How does a small protein hold on to a surface that is oily along its middle and charged around its edge? That is the problem posed by this site on Skp, a bacterial chaperone that escorts outer-membrane proteins. Its helices offer a greasy strip flanked by both acids and bases, and a loop rich in glutamine lies to one side. A binder must bury oily side chains in the strip and match charges at the rim. Structures and outcomes alike are computed, the outcomes from scoring of the modelled interface, and no experiment has tested them.

Target, Skp: MRGFMIPLMALLVSACASSGPRVGVIQVKVVMDESPWALGQVEALKKEISSREKILDEKCVEPLKKVEARLQELLDRPDADEEKSSVIMTKRQMYDGCVVMRSQMQDEISRIRDKFISDLMTKISDGAGIVAKRRKLDLVLLHQQQGPVVWSGPRVDITGEVKKLMDTEP
Binder, the starting design: MNREDIRPEELFRELIEELRNGNGNPEEIIEEVKSKLSPGDAFMLLIEAFKEGDPEAVDIFFDAFVEMFEAKAERRR

Computed backbone of the complex, before any changes:
């Protein structure tokens, strides 16, 4: 009976010594510096912005160039006063429509940029949450140069694991 | 002070002050960020501008981030 109690007490003390608060630290800069996932997001973003710019070119820039060229042709013809007036009115109408369309397109692009920034931050946060659950972390902090994290050792640094999750998910 | 050791947040304050004083040229700021910082550093500046609600700074650091990230990826090919 006495020998069993001594070994059992030693085993219990060892098990208890392994528990403590668990903190993770992420260096967002490192996650973003070389991220295939972020590259994919940038490529998708550029396509989305480019398609709106193409619409503006097709519906505004190119039609206005054509109307201006037509008006220039008519300026060289002294007998075309009625058509000149019609083309001037068309040009004014197109220009006014283009001002509105350009403003709407700029607002859309601004919303796309804001969503992109938010989606990147959410992706990092979601990856951090997955790692935190796997490692049973109590807290995850972002390392910022003027933030509360002055220094962190390698055992709390989860940057690589978070980056790996982000880079393997579409 | 060693110019090659400029911290991103110090550069951020410097560039934002130039913009607010009307001294900043957005294209020159973009090129300065691209020449001195990594894509990750530019992303941290973008987040800071976004949190401060500074839409002009967001536009500038967004453009810098996108241009830098693509240029870096192309060099890896």
């Amino acid at each position: 009976m006495r020998g069993f109690m001594i070994p059992l007490m030693a085993l219990l003390v060892s098990a208890c010594a392994s528990s403590g608060p668990r903190v993770g630290v992420i260096q967002v800069k490192v996650v973003m510096d070389e991220s295939p996932w972020a590259l994919g997001q940038v490529e998708a973003l550029k396509k989305e912005i480019s398609s709106r710019e193409k619409i503006l070119d097709e519906k505004c820039v190119e039609p206005l160039k054509k109307v201006e060229a037509r008006l220039q042709e008519l300026l060289d013809r002294p007998d075309a006063d009625e058509e000149k007036s019609s083309v001037i009115m068309t040009k004014r109408q197109m220009y006014d429509g283009c001002v509105v369309m350009r403003s709407q397109m700029q607002d859309e692009i601004s919303r796309i940029r804001d969503k992109f920034i938010s989606d990147l931050m959410t992706k990092i946060s979601d990856g951090a949450g997955i790692v935190a659950k796997r490692r049973k972390l109590d807290l995850v902090l972002l390392h910022q140069q003027q933030g509360p994290v002055v220094w962190s050792g390698p055992r709390v640094d989860i940057t690589g694991e978070v980056k790996k999750l982000m880079d393997t998910e579409p | 002070m060693n110019r090659e050791d400029i911290r991103p947040e110090e550069l951020f304050r410097e560039l934002i002050e130039e913009l607010r004083n009307g001294n900043g040229n957005p294209e020159e700021i973009i090129e300065e960020v691209k020449s001195k910082l990594s894509p990750g550093d530019a992303f941290m500046l973008l987040i800071e501008a976004f949190k401060e609600g500074d839409p002009e700074a967001v536009d500038i650091f967004f453009d810098a981030f996108v241009e830098m990230f693509e240029a870096k990826a192309e060099r890896r090919r």

Where does the 77-residue starting design sit? In the model, its helix 3 lays Phe43, Leu46, Ile47 and Phe50 along the target's Met32, Ile117 and Met121. Helix 4 adds Phe62, Phe65 and Phe69, with charged residues around them. Each design below is compared with the parent, meaning the best design so far.

## Isoleucine in place of Pro8

Give me a call on this mutation in helix 1: keep, cut, or indifferent? Indifferent; predicted binding is flat, and the starting design remains the parent. Pro8 only grazes the target's Gln145, and Ile8 has no lasting contact at all. With so little at stake at this edge, a small effect is perhaps unsurprising.

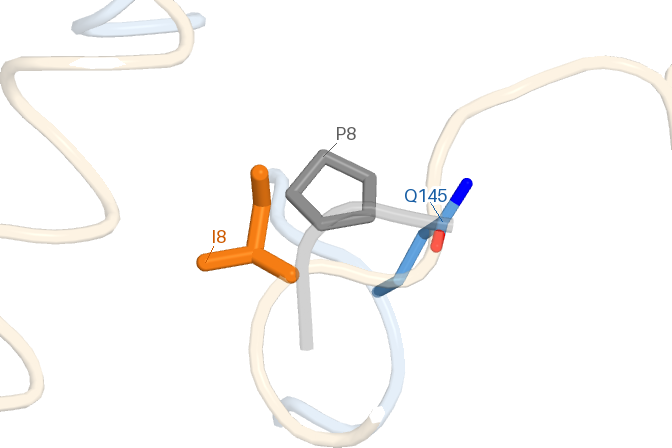
Isoleucine in place of Pro8 beside the target's Gln145, with the old side chain in gray, the new one in orange and the target in blue. Throughout, dashed lines are the polar contacts of just the one model drawn; a bond that most other predictions lack is treated as absent in the text.

## Leucine in place of Phe65, arginine in place of Glu70

Claim: the design with these two helix 4 mutations and the parent bind Skp about equally. True or false? False; the new design is predicted to bind worse, and the parent stays. In the parent, Phe65 packs against the target's Met32 and Phe116, while Glu70 pairs with its Lys46. The new pose is too uncertain to read contacts from, but arginine would plausibly swap that attraction for repulsion. The pair cannot tell us which mutation matters more.

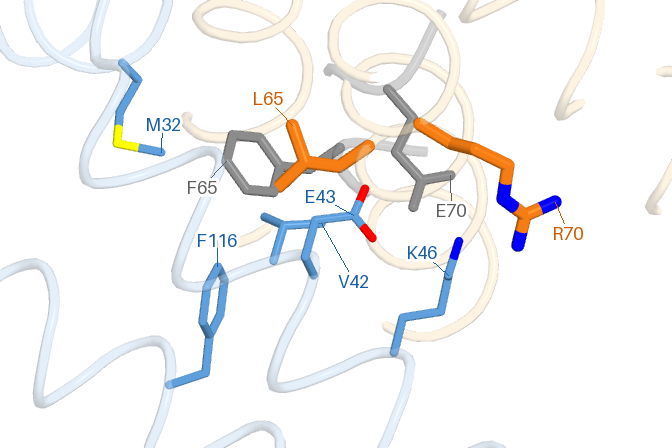
Leucine in place of Phe65 and arginine in place of Glu70, near the target's Met32, Val42, Glu43, Lys46 and Phe116.

## Tyrosine in place of Gly40 and of Lys72

Where does this double mutant stand relative to the parent in binding Skp? Far behind it, by prediction, so the parent is unchanged. Gly40, in helix 3, makes a backbone hydrogen bond to the target's Asp33; Lys72, in helix 4, forms a salt bridge with its Glu34. The model does not settle on a pose for the new design. Tyrosine carries no positive charge to offer Glu34, which may be part of the cost, though the two mutations were not separated.

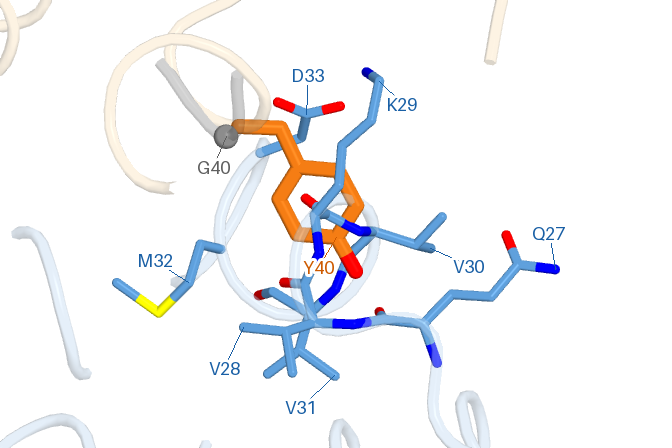
Tyrosine in place of Gly40, laid onto the earlier design's pose, near the target's Val28, Lys29, Met32 and Asp33.

## Phenylalanine in place of Leu46

Is binding to Skp preserved with this mutation in helix 3? No, it is predicted to be reduced, and Leu46 stays. Leu46 packs on the target's Ile117. Phenylalanine is just as oily but larger, so a poor fit is a reasonable guess; the modelled pose is too unsure to confirm it.

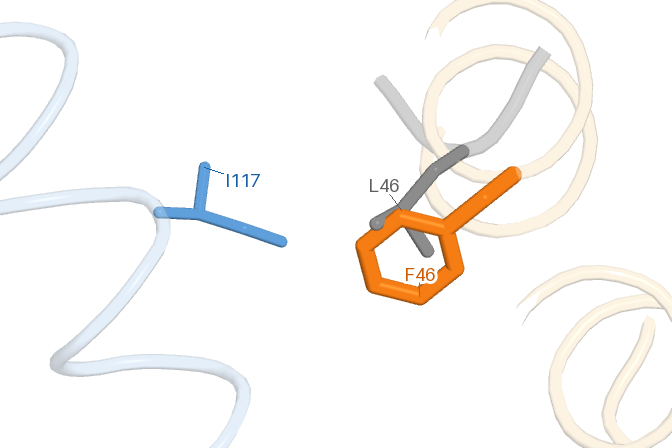
Phenylalanine in place of Leu46, facing the target's Ile117.

## Methionine in place of Phe69

Can this helix 4 mutation be regarded as beneficial for engaging Skp? Yes, and by a large predicted margin: Met69 is carried forward in a new parent. Phe69 packs on the target's Ser35, Ala38 and Leu39. Met69 keeps Ala38 and Leu39 but trades polar Ser35 for oily Val42. Its neighbors gain too, with Phe65 reaching Val42, and Lys72 and Arg76 packing on Leu39. A slimmer, flexible side chain may let the helix settle more closely.

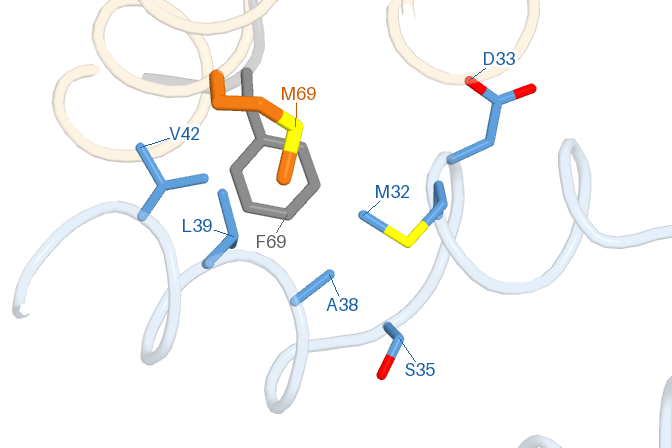
Methionine in place of Phe69, near the target's Ser35, Ala38, Leu39 and Val42.

## Asparagine in place of Gly40, tyrosine in place of Phe43

Give me a call on this helix 3 pair: keep, cut, or indifferent? Cut; predicted binding is far worse, and the Met69 parent stands. There, Phe43 is buried among the target's Val28, Met32, Leu120 and Met121, next to Gly40 and its backbone hydrogen bond to Asp33. No reliable pose emerges for the new design. Tyrosine would bring a polar hydroxyl into oily surroundings, a likely penalty, but asparagine could share the blame.

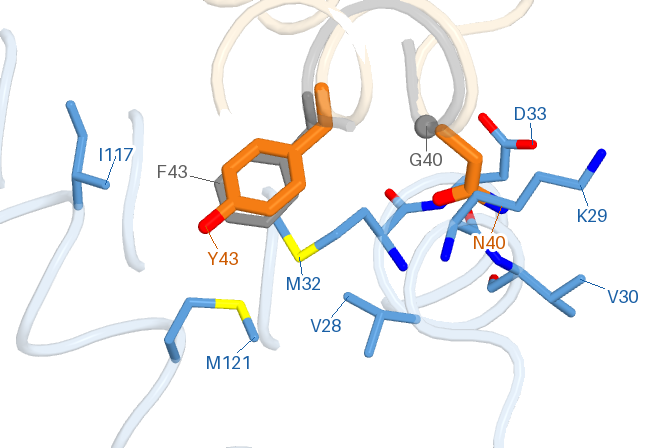
Tyrosine in place of Phe43 and asparagine in place of Gly40, laid onto the earlier design's pose, near the target's Val28, Met32, Asp33 and Met121.

## Changes at Phe50, Pro55, Val66 and Ala73

Put aspartate in place of Phe50, asparagine in place of Pro55, serine in place of Val66 and glutamate in place of Ala73. Claim: this design and the parent bind about equally. True or false? False; it is predicted to bind worse, and none of the four is kept. Asp50 still packs on the target's Ile117 but now sits near Asp114, and Glu73 gains packing on Leu39 yet lies close to Glu43. Ser66 loses most of Val66's hold on Lys46, while Asn55, like Pro55, touches nothing steadily. A new salt bridge from the binder's Asp63 to the target's Arg113 does not rescue the design. Two acid-near-acid pairings are the likeliest burden.

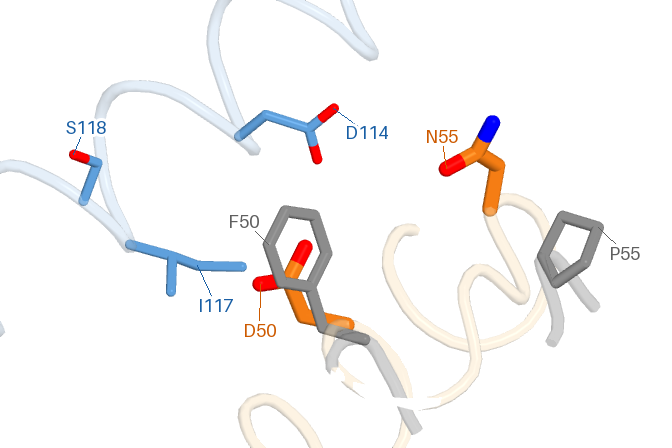
Aspartate in place of Phe50 and asparagine in place of Pro55, near the target's Asp114, Ile117 and Ser118.

## Leucine in place of Phe65

Now leucine goes in at 65 by itself. Where does it stand relative to the parent? Far behind, by prediction, so Phe65 remains. Phe65 packs on the target's Met32, Val42 and Phe116; Leu65 makes only a slight contact with Met32. Nearby, Ile47 loses Met121, and Lys72 and Arg76 lose Leu39, though Val66 gains Val42. The smaller side chain probably fills too little of the greasy strip.

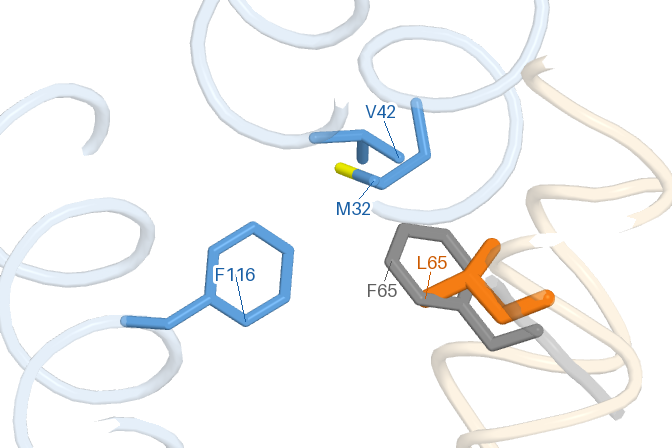
Leucine in place of Phe65, near the target's Met32, Val42 and Phe116.

## Leucine in place of Ile47, isoleucine in place of Val58

Is binding preserved when these two oily residues, in helices 3 and 4, are exchanged for close relatives? Yes, essentially preserved in the prediction, and the parent does not change. Residue 47 still packs on the target's Met121 and residue 58 on its Arg113. Similar size and the same oily character plausibly explain the tie.

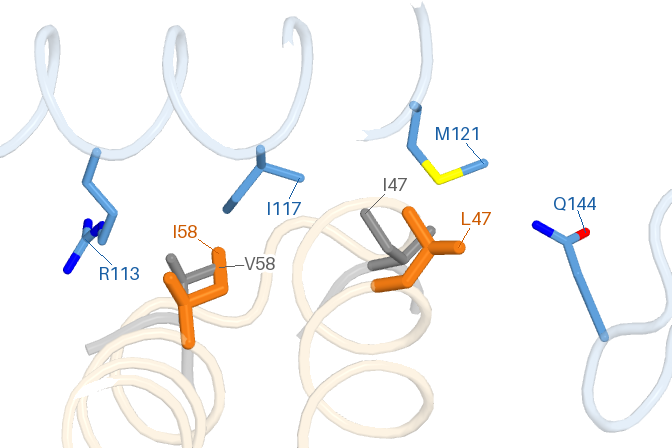
Leucine in place of Ile47 and isoleucine in place of Val58, near the target's Met121 and Arg113.

## Valine in place of Glu70, tyrosine in place of Ala73

Can this helix 4 pair be regarded as beneficial? No, it is predicted to be detrimental, and both mutations are dropped. Val70 still packs on the target's Lys46 but gives up the salt bridge. Tyr73 moves from a light touch on Leu39 to packing on Glu43, and neighboring Val66 loses Lys46. The missing charge pair is a plausible cause, though the two mutations came together.

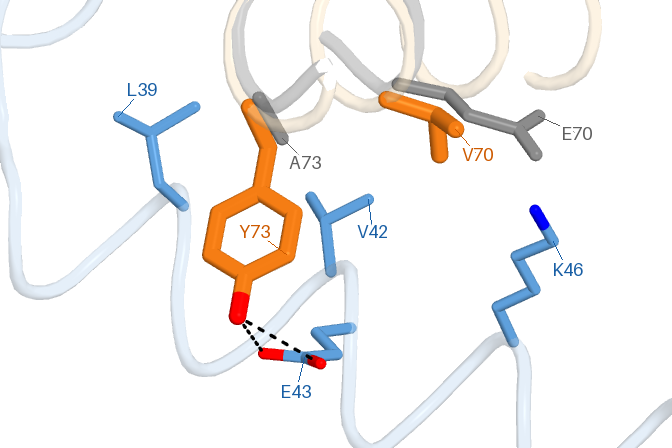
Valine in place of Glu70 and tyrosine in place of Ala73, near the target's Leu39, Val42, Glu43 and Lys46.

## Tryptophan in place of Glu70

Give me a call on tryptophan at this same position, alone: keep, cut, or indifferent? Indifferent; predicted binding is flat, and the parent keeps Glu70. The salt bridge to the target's Lys46 goes, but Trp70 packs on Val42, Glu43 and Lys46. Its broad aromatic face may repay what the lost charge costs.

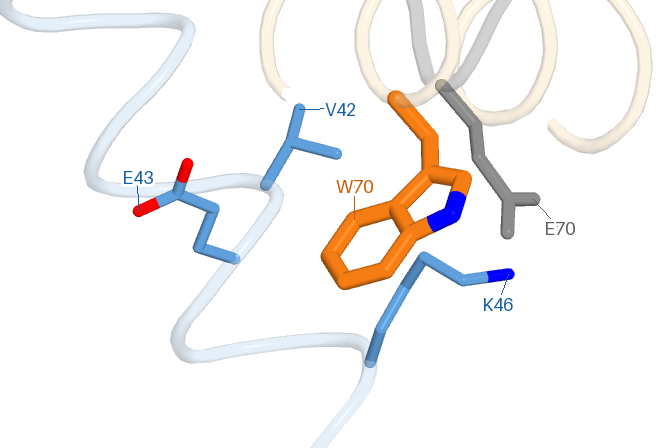
Tryptophan in place of Glu70, near the target's Val42, Glu43 and Lys46.

## Tyrosine in place of Phe65

Claim: with tyrosine at 65, the design and the parent bind about equally. True or false? False; it is predicted to bind worse, and Phe65 stays again. The side chain of Tyr65 gains a hydrogen bond to the backbone of the target's Met32, but the packing on Met32, Val42 and Phe116 disappears. Lys72 also picks up a salt bridge with Asp33. In this oily spot, it seems, one polar contact does not pay for the lost packing.

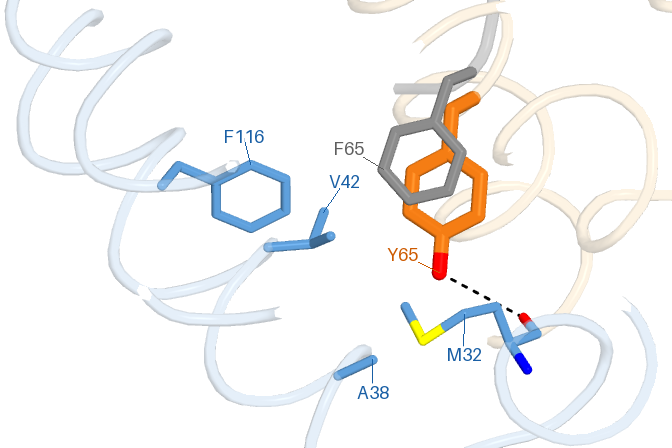
Tyrosine in place of Phe65, near the target's Met32, Ala38, Val42 and Phe116.

## Arginine in place of Pro8, isoleucine in place of Val66

Where does this pair, one mutation in helix 1 and one in helix 4, stand relative to the parent? Ahead of it, by prediction, so Arg8 and Ile66 join Met69 in the new parent. Arg8 merely brushes the target's Gln145, as Pro8 did. Ile66 keeps Val66's packing on Lys46 and adds Val42. The extra oily bulk is the more visible gain, but the pair was not split.

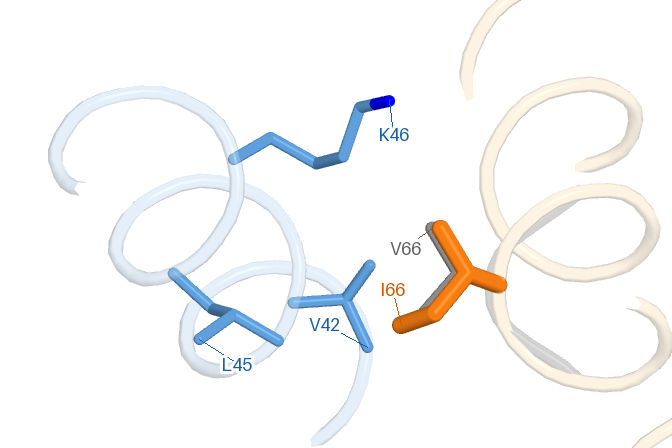
Isoleucine in place of Val66, near the target's Val42, Leu45 and Lys46.

## Glutamate in place of Met44, tyrosine in place of Phe62

Is binding preserved with these mutations in helices 3 and 4? No, it is predicted to be reduced, and the parent holds. Glu44's side chain gains hydrogen bonds to the backbone of the target's Lys29 and Gln145, but it no longer packs on Lys29. Tyr62 keeps Leu45 and Arg113 and loses Phe116. Lost oily contact may outweigh the new polar bonds.

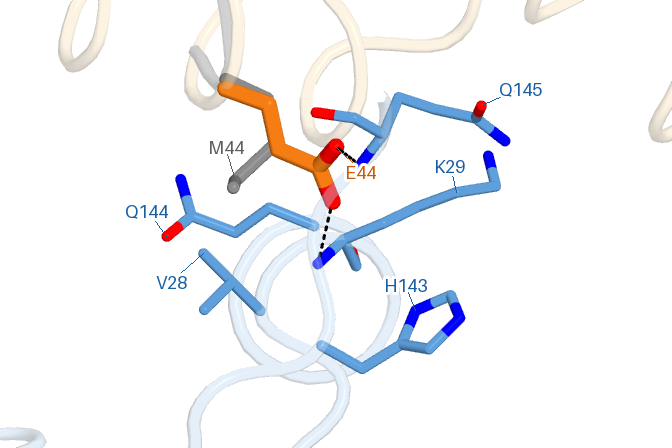
Glutamate in place of Met44, near the target's Val28, Lys29, Gln144 and Gln145.

## Changes at Phe65, Ile66, Glu70 and Arg76

Four helix 4 mutations arrive together: arginine in place of Phe65, methionine in place of Ile66, alanine in place of Glu70 and lysine in place of Arg76. Can they be regarded as beneficial? No, they are inconsequential in the prediction, and the parent stays. Yet the binder sits differently. Arg65 forms a salt bridge with the target's Glu53, Met66 packs on Ile49, Gln106 and Ile109, Ala70 packs on Arg102, and Lys76 finds no steady partner. This tie therefore says little about what the original pose tolerates.

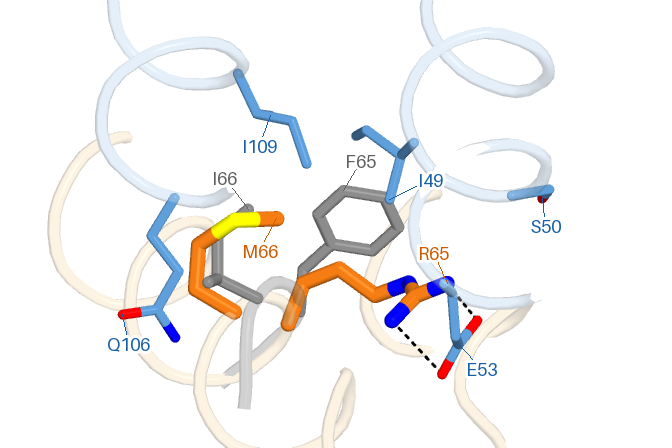
Arginine in place of Phe65 and methionine in place of Ile66, with the old binder laid onto the new pose, near the target's Ile49, Glu53, Gln106 and Ile109.

## Changes at Glu9, Met44, Ile66 and Arg76

Give me a call on tyrosine in place of Glu9, glutamate in place of Met44, valine in place of Ile66 and phenylalanine in place of Arg76: keep, cut, or indifferent? Cut; predicted binding worsens, and the parent is untouched. Tyr9 still packs on the target's Gln146, and Glu44 again adds hydrogen bonds to the backbone of Lys29 and Gln145. But Val66 loses Val42, and Phe76 swaps packing on Leu39 for a faint touch on Glu34. Reduced oily contact in helix 4 is a likely contributor.

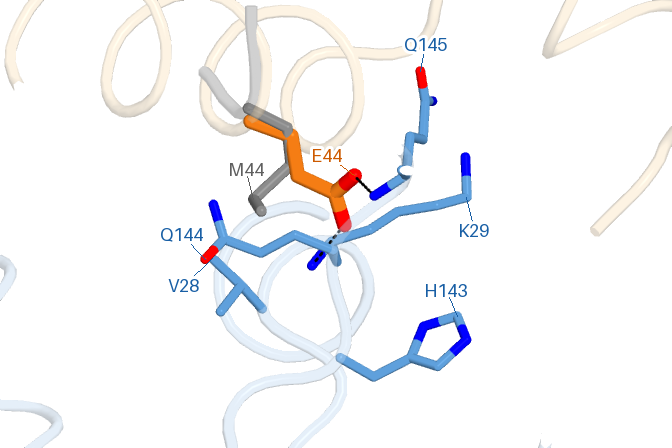
Glutamate in place of Met44, near the target's Val28, Lys29, His143, Gln144 and Gln145.

## Changes at Asp5, Pro39, Ile66 and Glu70

Take histidine in place of both Asp5 and Pro39, valine in place of Ile66 and tyrosine in place of Glu70. Claim: this design and the parent bind about equally. True or false? False; it is predicted to bind far worse, and all four are left behind. In the parent, Asp5 makes a backbone hydrogen bond to the target's Gln145, Pro39 skims Asp33, Ile66 packs on Val42 and Lys46, and Glu70 packs on Lys46. The new pose is too uncertain to show which of these fail, so the size of the drop goes unexplained.

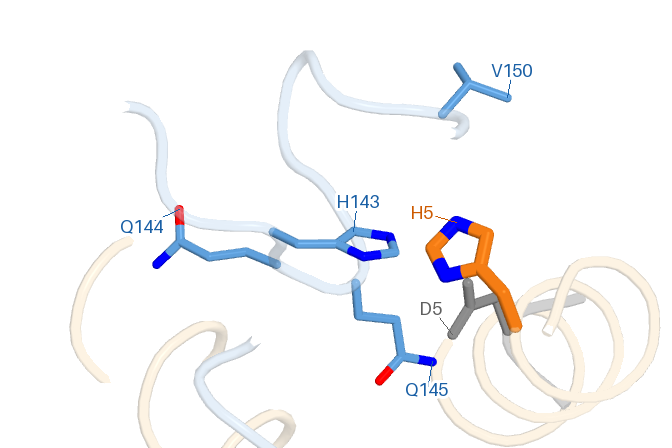
Histidine in place of Asp5, near the target's His143, Gln144, Gln145 and Val150.

## Changes at Glu48, Phe50, Pro55 and Phe62

Consider glutamine in place of Glu48, tryptophan in place of Phe50, aspartate in place of Pro55 and leucine in place of Phe62. Where does this design stand relative to the parent? Ahead, by prediction, and all four mutations are carried forward. Gln48 now packs on the target's Gln145. Trp50 keeps Ile117 and exchanges Asp114 for Ser118. Leu62 gives up Leu45 but holds Arg113 and Phe116 and adds Ile117, while Asp55 stays out of contact. Elsewhere, Asp63 pairs with Arg113 and Lys72 with Glu34. Better charge pairing may help, but no single mutation can claim the gain.

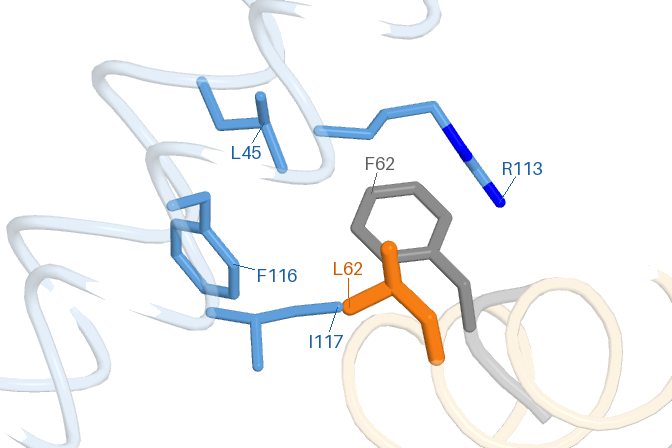
Leucine in place of Phe62, near the target's Leu45, Arg113, Phe116 and Ile117.

## What this target wants

Which design finishes best? The last one, predicted to bind far better than the start. It carries Arg8, Gln48, Trp50, Asp55, Leu62, Ile66 and Met69.

Final design: MNREDIRREELFRELIEELRNGNGNPEEIIEEVKSKLSPGDAFMLLIQAWKEGDDEAVDIFLDAFIEMMEAKAERRR

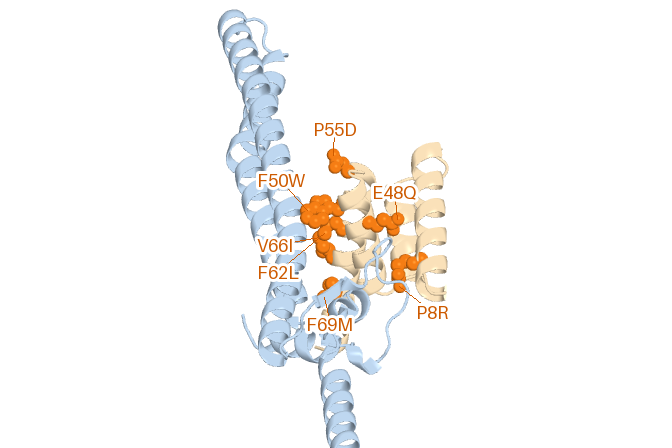
The whole final complex, with the target in pale blue, the binder in pale orange and the side chains that differ from the start as orange spheres.

So what do the predictions favor? First, oily side chains of the right shape along the strip. Position 65 wants phenylalanine: leucine and tyrosine each lose when tested alone. Position 69 prefers methionine to phenylalanine, and 46 prefers leucine to phenylalanine. Position 47 appears to accept isoleucine or leucine. Phe43, Trp50, Leu62 and Ile66 suit their oily neighbors in the final model, though their alternatives were tried only in combination.

Second, charges that answer the rim. Glu4 and Asp41 pair with the target's Lys29, Asp59 and Asp63 with Arg113, Lys72 and Arg76 with Glu34, and Arg77 with Glu43. At 70, glutamate pairs with Lys46, and tryptophan does about as well by packing. Toward the glutamine-rich loop, polar residues such as Arg8, Glu9 and Gln48 find partners.

What is best avoided? Acids facing the target's Asp114 or Glu43, and polar groups that displace oily packing, look risky. Glutamate at 44 appears in two losing designs, and replacements for Gly40 in two more, always with company, so caution there is sensible but unproven.